The target is a bacterial ACT domain-containing protein: MQHNLSTIVIVGENMKSQIGVTATATQALSREKINITMISQGSSEVSIMFVINSKDEKRAIKALYETFFQK

The starting binder is a nanobody, numbered sequentially along its chain: QVQLQQSGGGLVQAGGSLRLSCAASGRNFKYGEYGWFRQAPGKEREFVGGIIVLLDRTTYADSVRGRFTISRDDAKATVYLQMNSLKPEDTAVYYCATPNPGVISLGRDALSIWGQGTQVTVSS

Computed backbone of the complex, before any changes:
Amino acid sequence: MQHNLSTIVIVGENMKSQIGVTATATQALSREKINITMISQGSSEVSIMFVINSKDEKRAIKALYETFFQK
Amino acid sequence: QVQLQQSGGGLVQAGGSLRLSCAASGRNFKYGEYGWFRQAPGKEREFVGGIIVLLDRTTYADSVRGRFTISRDDAKATVYLQMNSLKPEDTAVYYCATPNPGVISLGRDALSIWGQGTQVTVSS
């Protein structure tokens, strides 16, 4: 069992109409060399959950915001 | 539980200034995104501006850009909306909002935690 995990959820109500949101998010985390312990996507169109080590949480949050909110 | 406590509204003459406060509790403030919205009677709620704290990045609606400024005080876990050069059409109830902890909201539709609202009235 892994300890010190953090969960980040990306939410958007029209997420299915935005092709490649998961690919974009995983690429952003990969560029930061952040290991993703688990990815979970619900049956709804609303959310993607990433589980990462807590030591990477700040870098992950920053990278995801920078990728999706360019400006 | 996450709460947003608002303060700072009131009645002001056109051309005047007000500063609104939105104090956040129950979450890590630095990882938050916070939006300001307003709703005038009989109108739909509209976005005013927002801040992504970790990036120190602000955005503003065109109607307020150059007149309103968003800032923060990390020690108090508080976001501010400085409103200058106020006009009667700025009269509205102002709300701050943030998503649940650990959530990154694409767009403004997933902000699920809202402050109680603060009335701003600008008289001519």

All structures and binding outcomes here are computed estimates, and none has been measured.

The first mutant has methionine in place of Glu33, tryptophan in place of Thr59, isoleucine in place of Leu106 and proline in place of Ala110. Binder Glu33 hydrogen-bonds to target Tyr65, Leu106 and Ala110 meet target Val11, and Thr59 has no steady partner. Carrying these, the binder is predicted to be far weaker than the template, initially the starting design. No reliable pose emerges to show why.

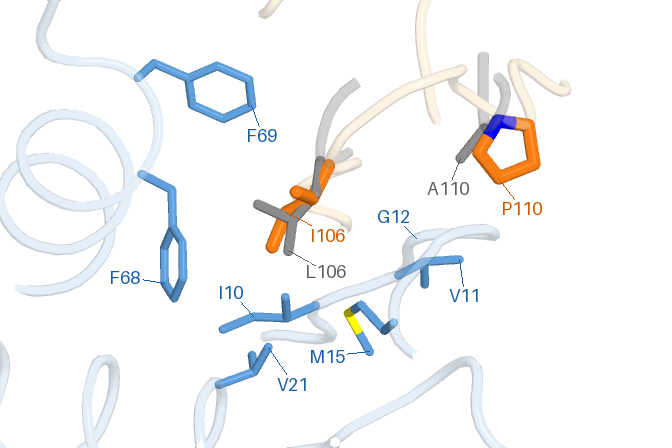
Binder Ile106 and Pro110 near target Val11 and Phe68, with old side chains gray, new ones orange and target residues blue. Only one of the repeated predictions is pictured each time, with dashes for its possible hydrogen bonds; the description keeps to bonds found in a majority of the models.

Next come glutamine in place of Thr59 and tryptophan in place of Ile104, whose CDR3 side chain rests against target Ile8, Leu64 and Tyr65. In a word, the prediction is worse. The placement is uncertain, but tryptophan may overfill this hydrophobic site.

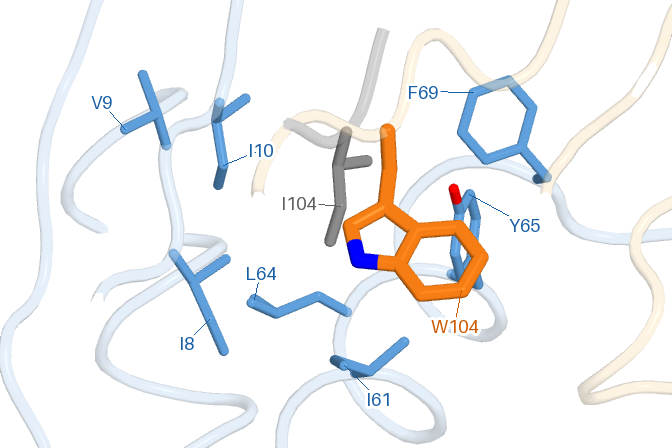
Binder Trp104, overlaid on the template pose, near target Ile8 and Leu64.

Arginine in place of Ile52, which touches target Tyr65 and Phe69, accompanies methionine in place of Ile104. Should both be made, recognition is expected to deteriorate sharply. With no dependable pose, burying a charge against aromatic rings is only one possible cause.

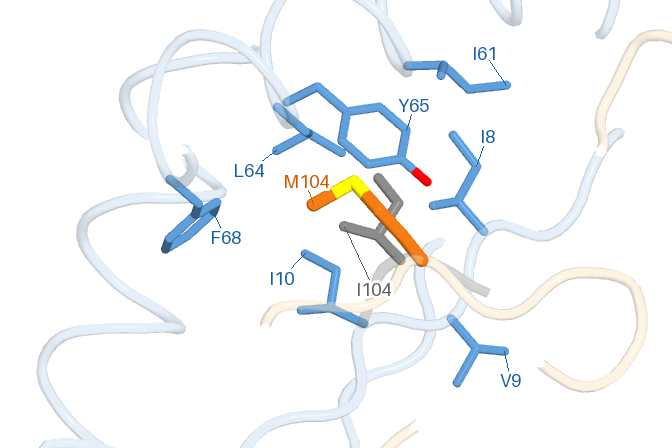
Binder Met104 near target Ile8 and Tyr65.

Another mutant combines asparagine in place of Tyr31, phenylalanine in place of Ile52, isoleucine in place of Leu106 and lysine in place of Ala110. Binder Tyr31 lies against target Glu57, Lys58 and Ile61. This binder is probably much weaker than the template. Its contacts are unresolved, though isoleucine's earlier branching might fit poorly where leucine reaches target Phe68 and Phe69.

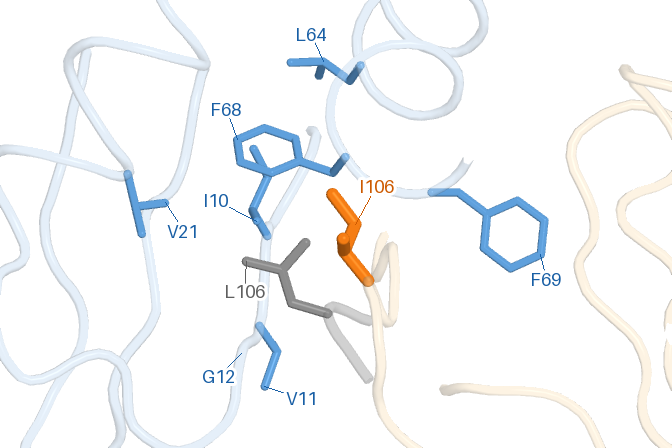
Binder Ile106 near target Phe68 and Phe69.

Tryptophan in place of Tyr31 comes with tyrosine in place of Leu54, leucine in place of Arg57 and leucine in place of Ala110. In CDR2, Leu54 touches target Lys58, Ile61 and Lys62, while Arg57 hydrogen-bonds to the target's terminal backbone. The computed verdict is far worse. No pose is trustworthy, but leucine cannot make arginine's side-chain bonds.

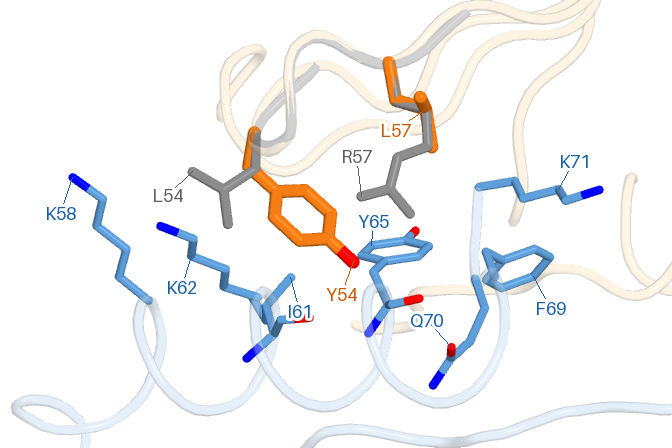
Binder Leu57 and Tyr54, overlaid on the template pose, near target Lys62 and Phe69.

The following mutant has leucine in place of Glu33, histidine in place of Leu55, tyrosine in place of Gly102 and phenylalanine in place of Ser105. Binder Leu55 contacts target Lys62, Tyr65 and Glu66, Gly102 pairs with the backbone of target Val9, and Ser105 only grazes the surface. Predicted recognition falls steeply. The pose is unsettled, perhaps because the added rings crowd CDR3.

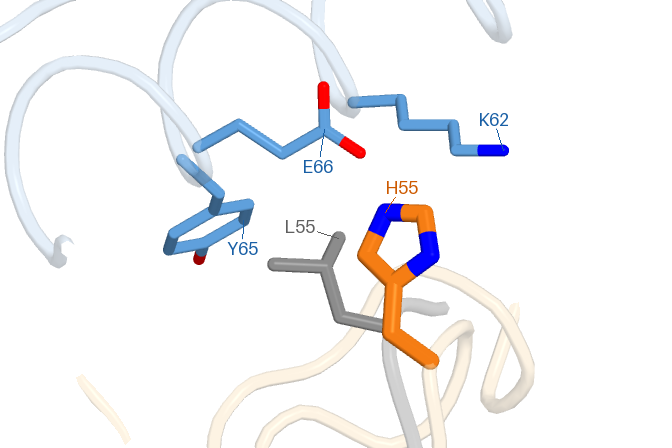
Binder His55, overlaid on the template pose, near target Lys62 and Tyr65.

Phenylalanine in place of Tyr31 and glutamine in place of Leu55 both alter residues lying on a target helix. With them, the binder is likely far weaker. No firm pose results, although glutamine plausibly sacrifices hydrophobic contact.

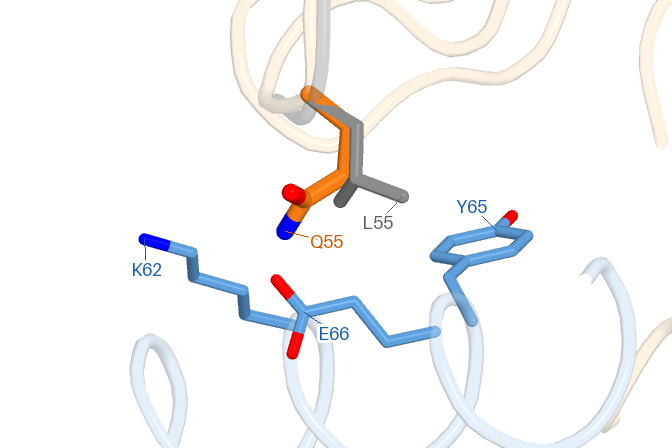
Binder Gln55, overlaid on the template pose, near target Tyr65 and Glu66.

Threonine in place of Tyr31 is paired with serine in place of Asp109, whose negative charge sits near target Glu13. The prediction, in short, is better, and this mutant becomes the template. Binder Thr31 keeps contact with target Ile61, while Ser109 touches target Glu13 and hydrogen-bonds to the backbone of target Val11. Relief of charge repulsion is a likely reason, though neither substitution is isolated.

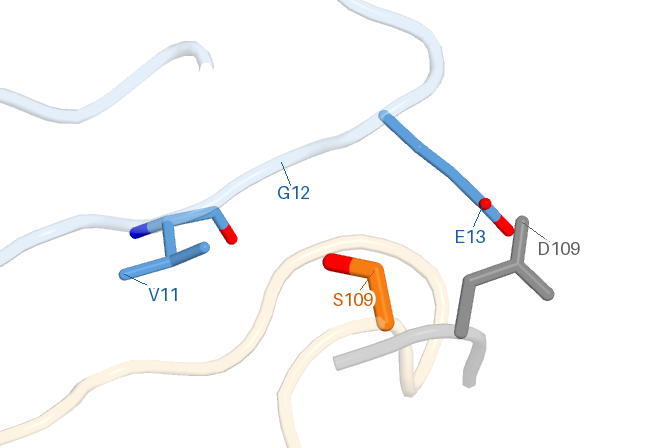
Binder Ser109 near target Val11 and Glu13.

On this template come serine in place of Leu54, alanine in place of Leu55, valine in place of Ile104 and threonine in place of Gly107, which brushes target Glu13. Recognition is expected to decline greatly. The model finds no convincing pose; shortening three hydrophobic side chains probably removes too much packing.

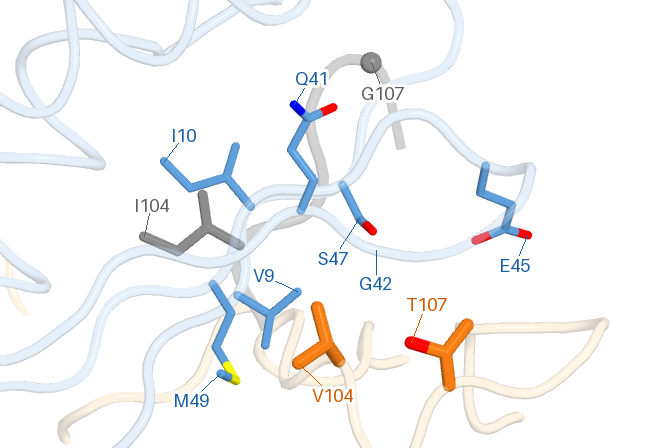
Binder Val104 and Thr107, overlaid on the template pose, with target Val9 and Ile10.

Valine in place of Ile104 returns with tyrosine in place of Leu106. Both original residues touch target Ile10 and pair with the target's backbone. The binder is probably weaker than the template. Backbone pairing survives, but neither new side chain contacts target Ile10, Val104 loses target Ile8, and binder Ser109 loses its hydrogen bond. This suggests that pairing needs well-fitted side chains too.

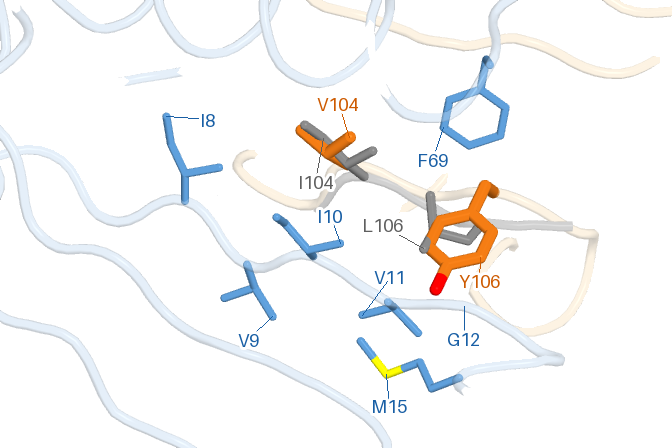
Binder Tyr106 and Val104 near target Ile8, Ile10 and Val11.

Phenylalanine in place of Leu55 joins alanine in place of Val103, which leans on target Val11. The forecast amounts to far worse. No pose is secure, but alanine may leave that valine poorly covered.

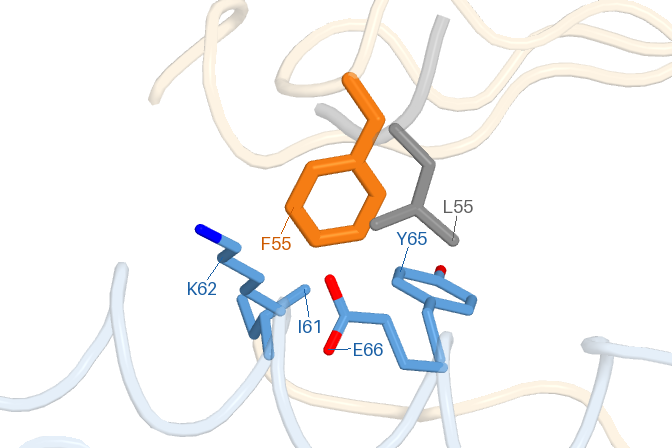
Binder Phe55 near target Lys62 and Tyr65.

Tyrosine in place of Leu55, on the target helix, comes with aspartate in place of Gly102, beside the target strand. Modelled recognition deteriorates severely. Without a credible pose, repulsion from nearby target Glu57 remains a conjecture.

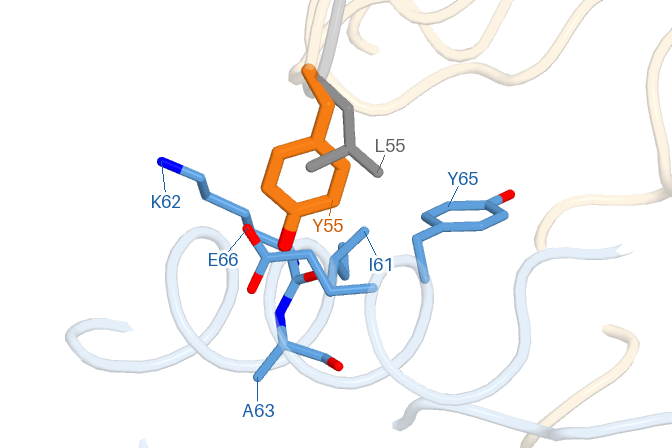
Binder Tyr55, overlaid on the template pose, near target Tyr65 and Glu66.

Tyrosine in place of Leu55 recurs with isoleucine in place of Leu54, asparagine in place of Gly102 and proline in place of Arg108, which has no steady contact. This binder is predicted to be stronger and becomes the template. Binder Tyr55 extends to target Phe69 and Lys71, hydrogen-bonding to both, and Ile54 retains target Lys58 and Lys62. Binder Asn102 adds hydrogen bonds to target Glu57 and the backbone of target Thr7, while Pro108 takes over contact with target Glu13 from Ser109, whose hydrogen bond disappears. Asparagine can donate hydrogen bonds where aspartate would be repelled, which may explain the contrast with the preceding mutant, although positions 54 and 108 also differ.

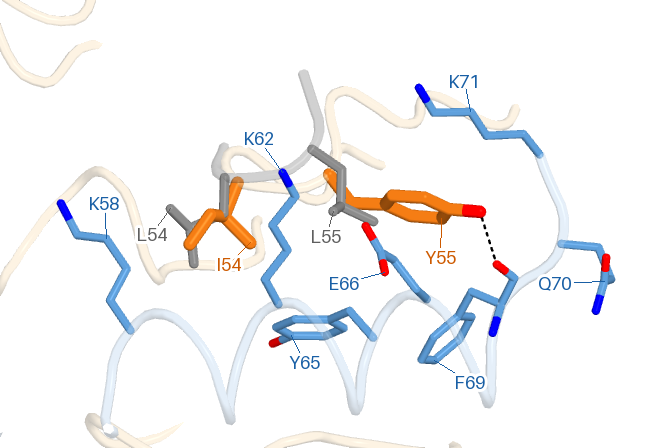
Binder Tyr55 and Ile54 near target Lys62, Phe69 and Lys71.

Tyrosine in place of Asn102 alters that hydrogen-bonding residue, and arginine in place of Ser109 alters one now skimming target Glu13. The computed result is much worse. The pose is indeterminate, but a ring probably cannot reproduce asparagine's compact bonding.

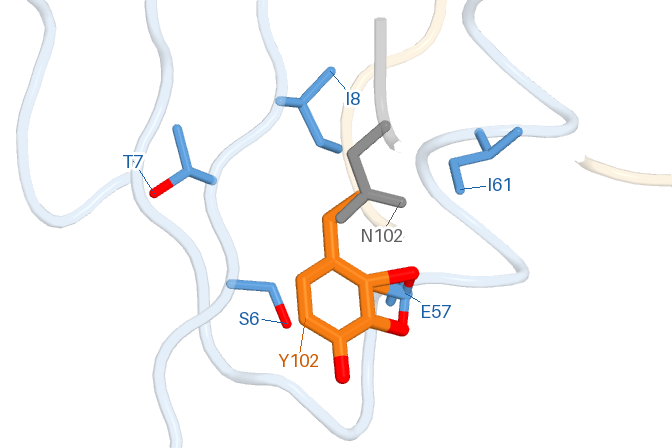
Binder Tyr102 near target Thr7 and Glu57.

Arginine in place of Ser109 is then combined with isoleucine in place of Leu106, whose contacts now include target Val21. Recognition is predicted to drop markedly, with no reliable pose. Both substitutions have appeared in other unfavorable mutants, so either could be responsible.

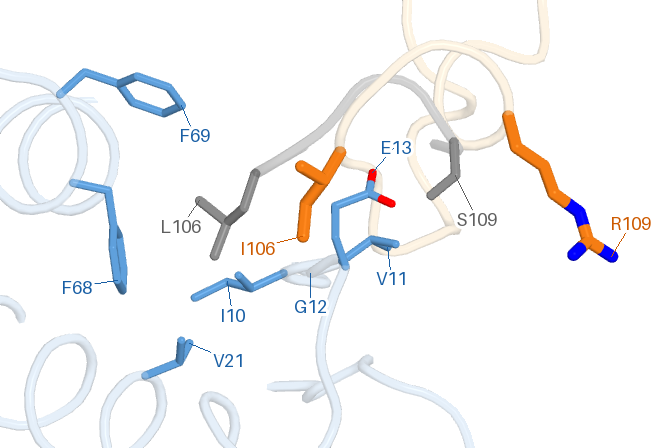
Binder Ile106 and Arg109, overlaid on the template pose, near target Glu13 and Val21.

Serine in place of Lys30, which grazes target Lys58, accompanies arginine in place of Asn100, which has no steady partner. This mutant is probably a stronger binder and becomes the template. Contacts at both positions are unchanged and do not explain the gain, though removing a positive charge near target Lys58 might help.

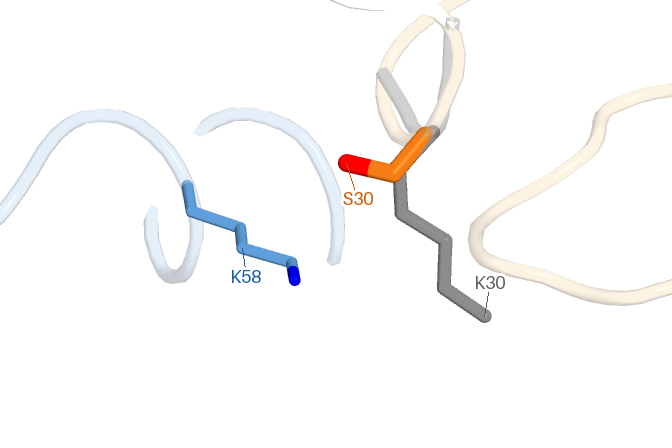
Binder Ser30 near target Lys58.

Threonine in place of Asn28, which lacks steady contact, comes with arginine in place of Glu33, the partner of target Tyr65. Put briefly, the prediction is worse. Binder Arg33 touches target Tyr65 and Phe69 without the hydrogen bond, and binder Asn102 loses packing on target Ile8 and Glu57. These losses seem to outweigh the new contacts, including that of binder Ile104 with target Ile61.

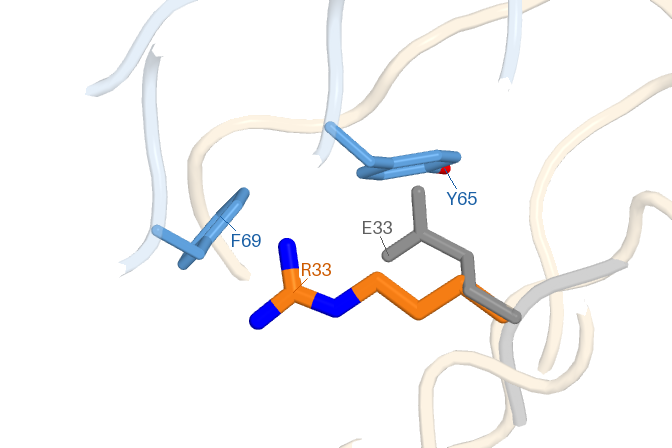
Binder Arg33 near target Tyr65 and Phe69.

Glutamate in place of Ile52 and aspartate in place of Ile54 alter the helix contacts, alongside leucine in place of Gly107 and glycine in place of Ala110, both near target Val11. Expected recognition worsens greatly. No pose stands out, but acids probably substitute poorly for hydrophobic packing, even beside target lysines.

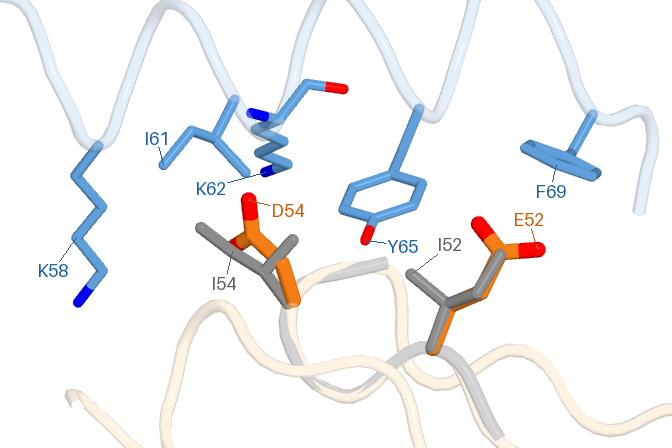
Binder Asp54 and Glu52, overlaid on the template pose, near target Lys62 and Tyr65.

Asparagine in place of Glu33, leucine in place of Ile52, valine in place of Ile54 and arginine in place of Tyr55 all change residues facing the target helix. The binder is predicted to be far weaker than the template. Its pose is uncertain, though losing the ring against target Phe69 may contribute.

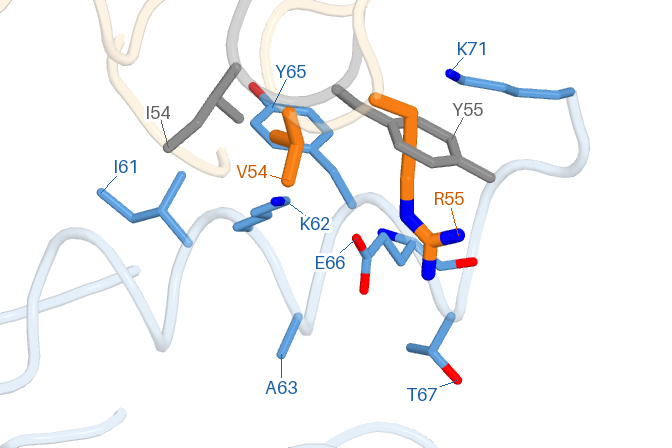
Binder Arg55 and Val54, overlaid on the template pose, near target Glu66 and Lys71.

The best design overall carries Ser30, Thr31, Ile54, Tyr55, Arg100, Asn102, Pro108 and Ser109. It has a confidently modelled interface and is predicted to bind far better than the starting nanobody: QVQLQQSGGGLVQAGGSLRLSCAASGRNFSTGEYGWFRQAPGKEREFVGGIIVIYDRTTYADSVRGRFTISRDDAKATVYLQMNSLKPEDTAVYYCATPRPNVISLGPSALSIWGQGTQVTVSS

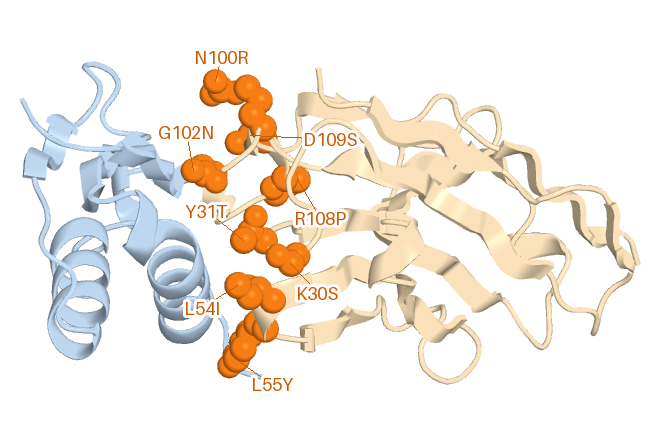
The final complex, with the target pale blue, the binder pale orange and substituted side chains as orange spheres.

The predictions favor a CDR3 that pairs its backbone with target Val9 and Val11 and packs binder Val103, Ile104 and Leu106 onto the adjoining hydrophobic surface. Every mutant altering these residues fares worse, though none changes one alone. Binder position 102 appears to suit a small, neutral hydrogen-bond donor facing target Thr7 and Glu57, and position 109 a small, uncharged side chain, with Ser109 hydrogen-bonding to target Glu13 in the final model.

Along the target's helix and tail, the models favor binder Glu33 bonded to target Tyr65, compact hydrophobic side chains at 52 and 54, threonine at 31, and Tyr55, in the company of Ile54, Asn102 and Pro108, reaching target Phe69 alongside binder Arg57. They argue against acids facing target Glu13 or Glu57, charges at hydrophobic contacts, bulky rings in the strand-pairing part of CDR3, and trimming the side chains that pack the interface.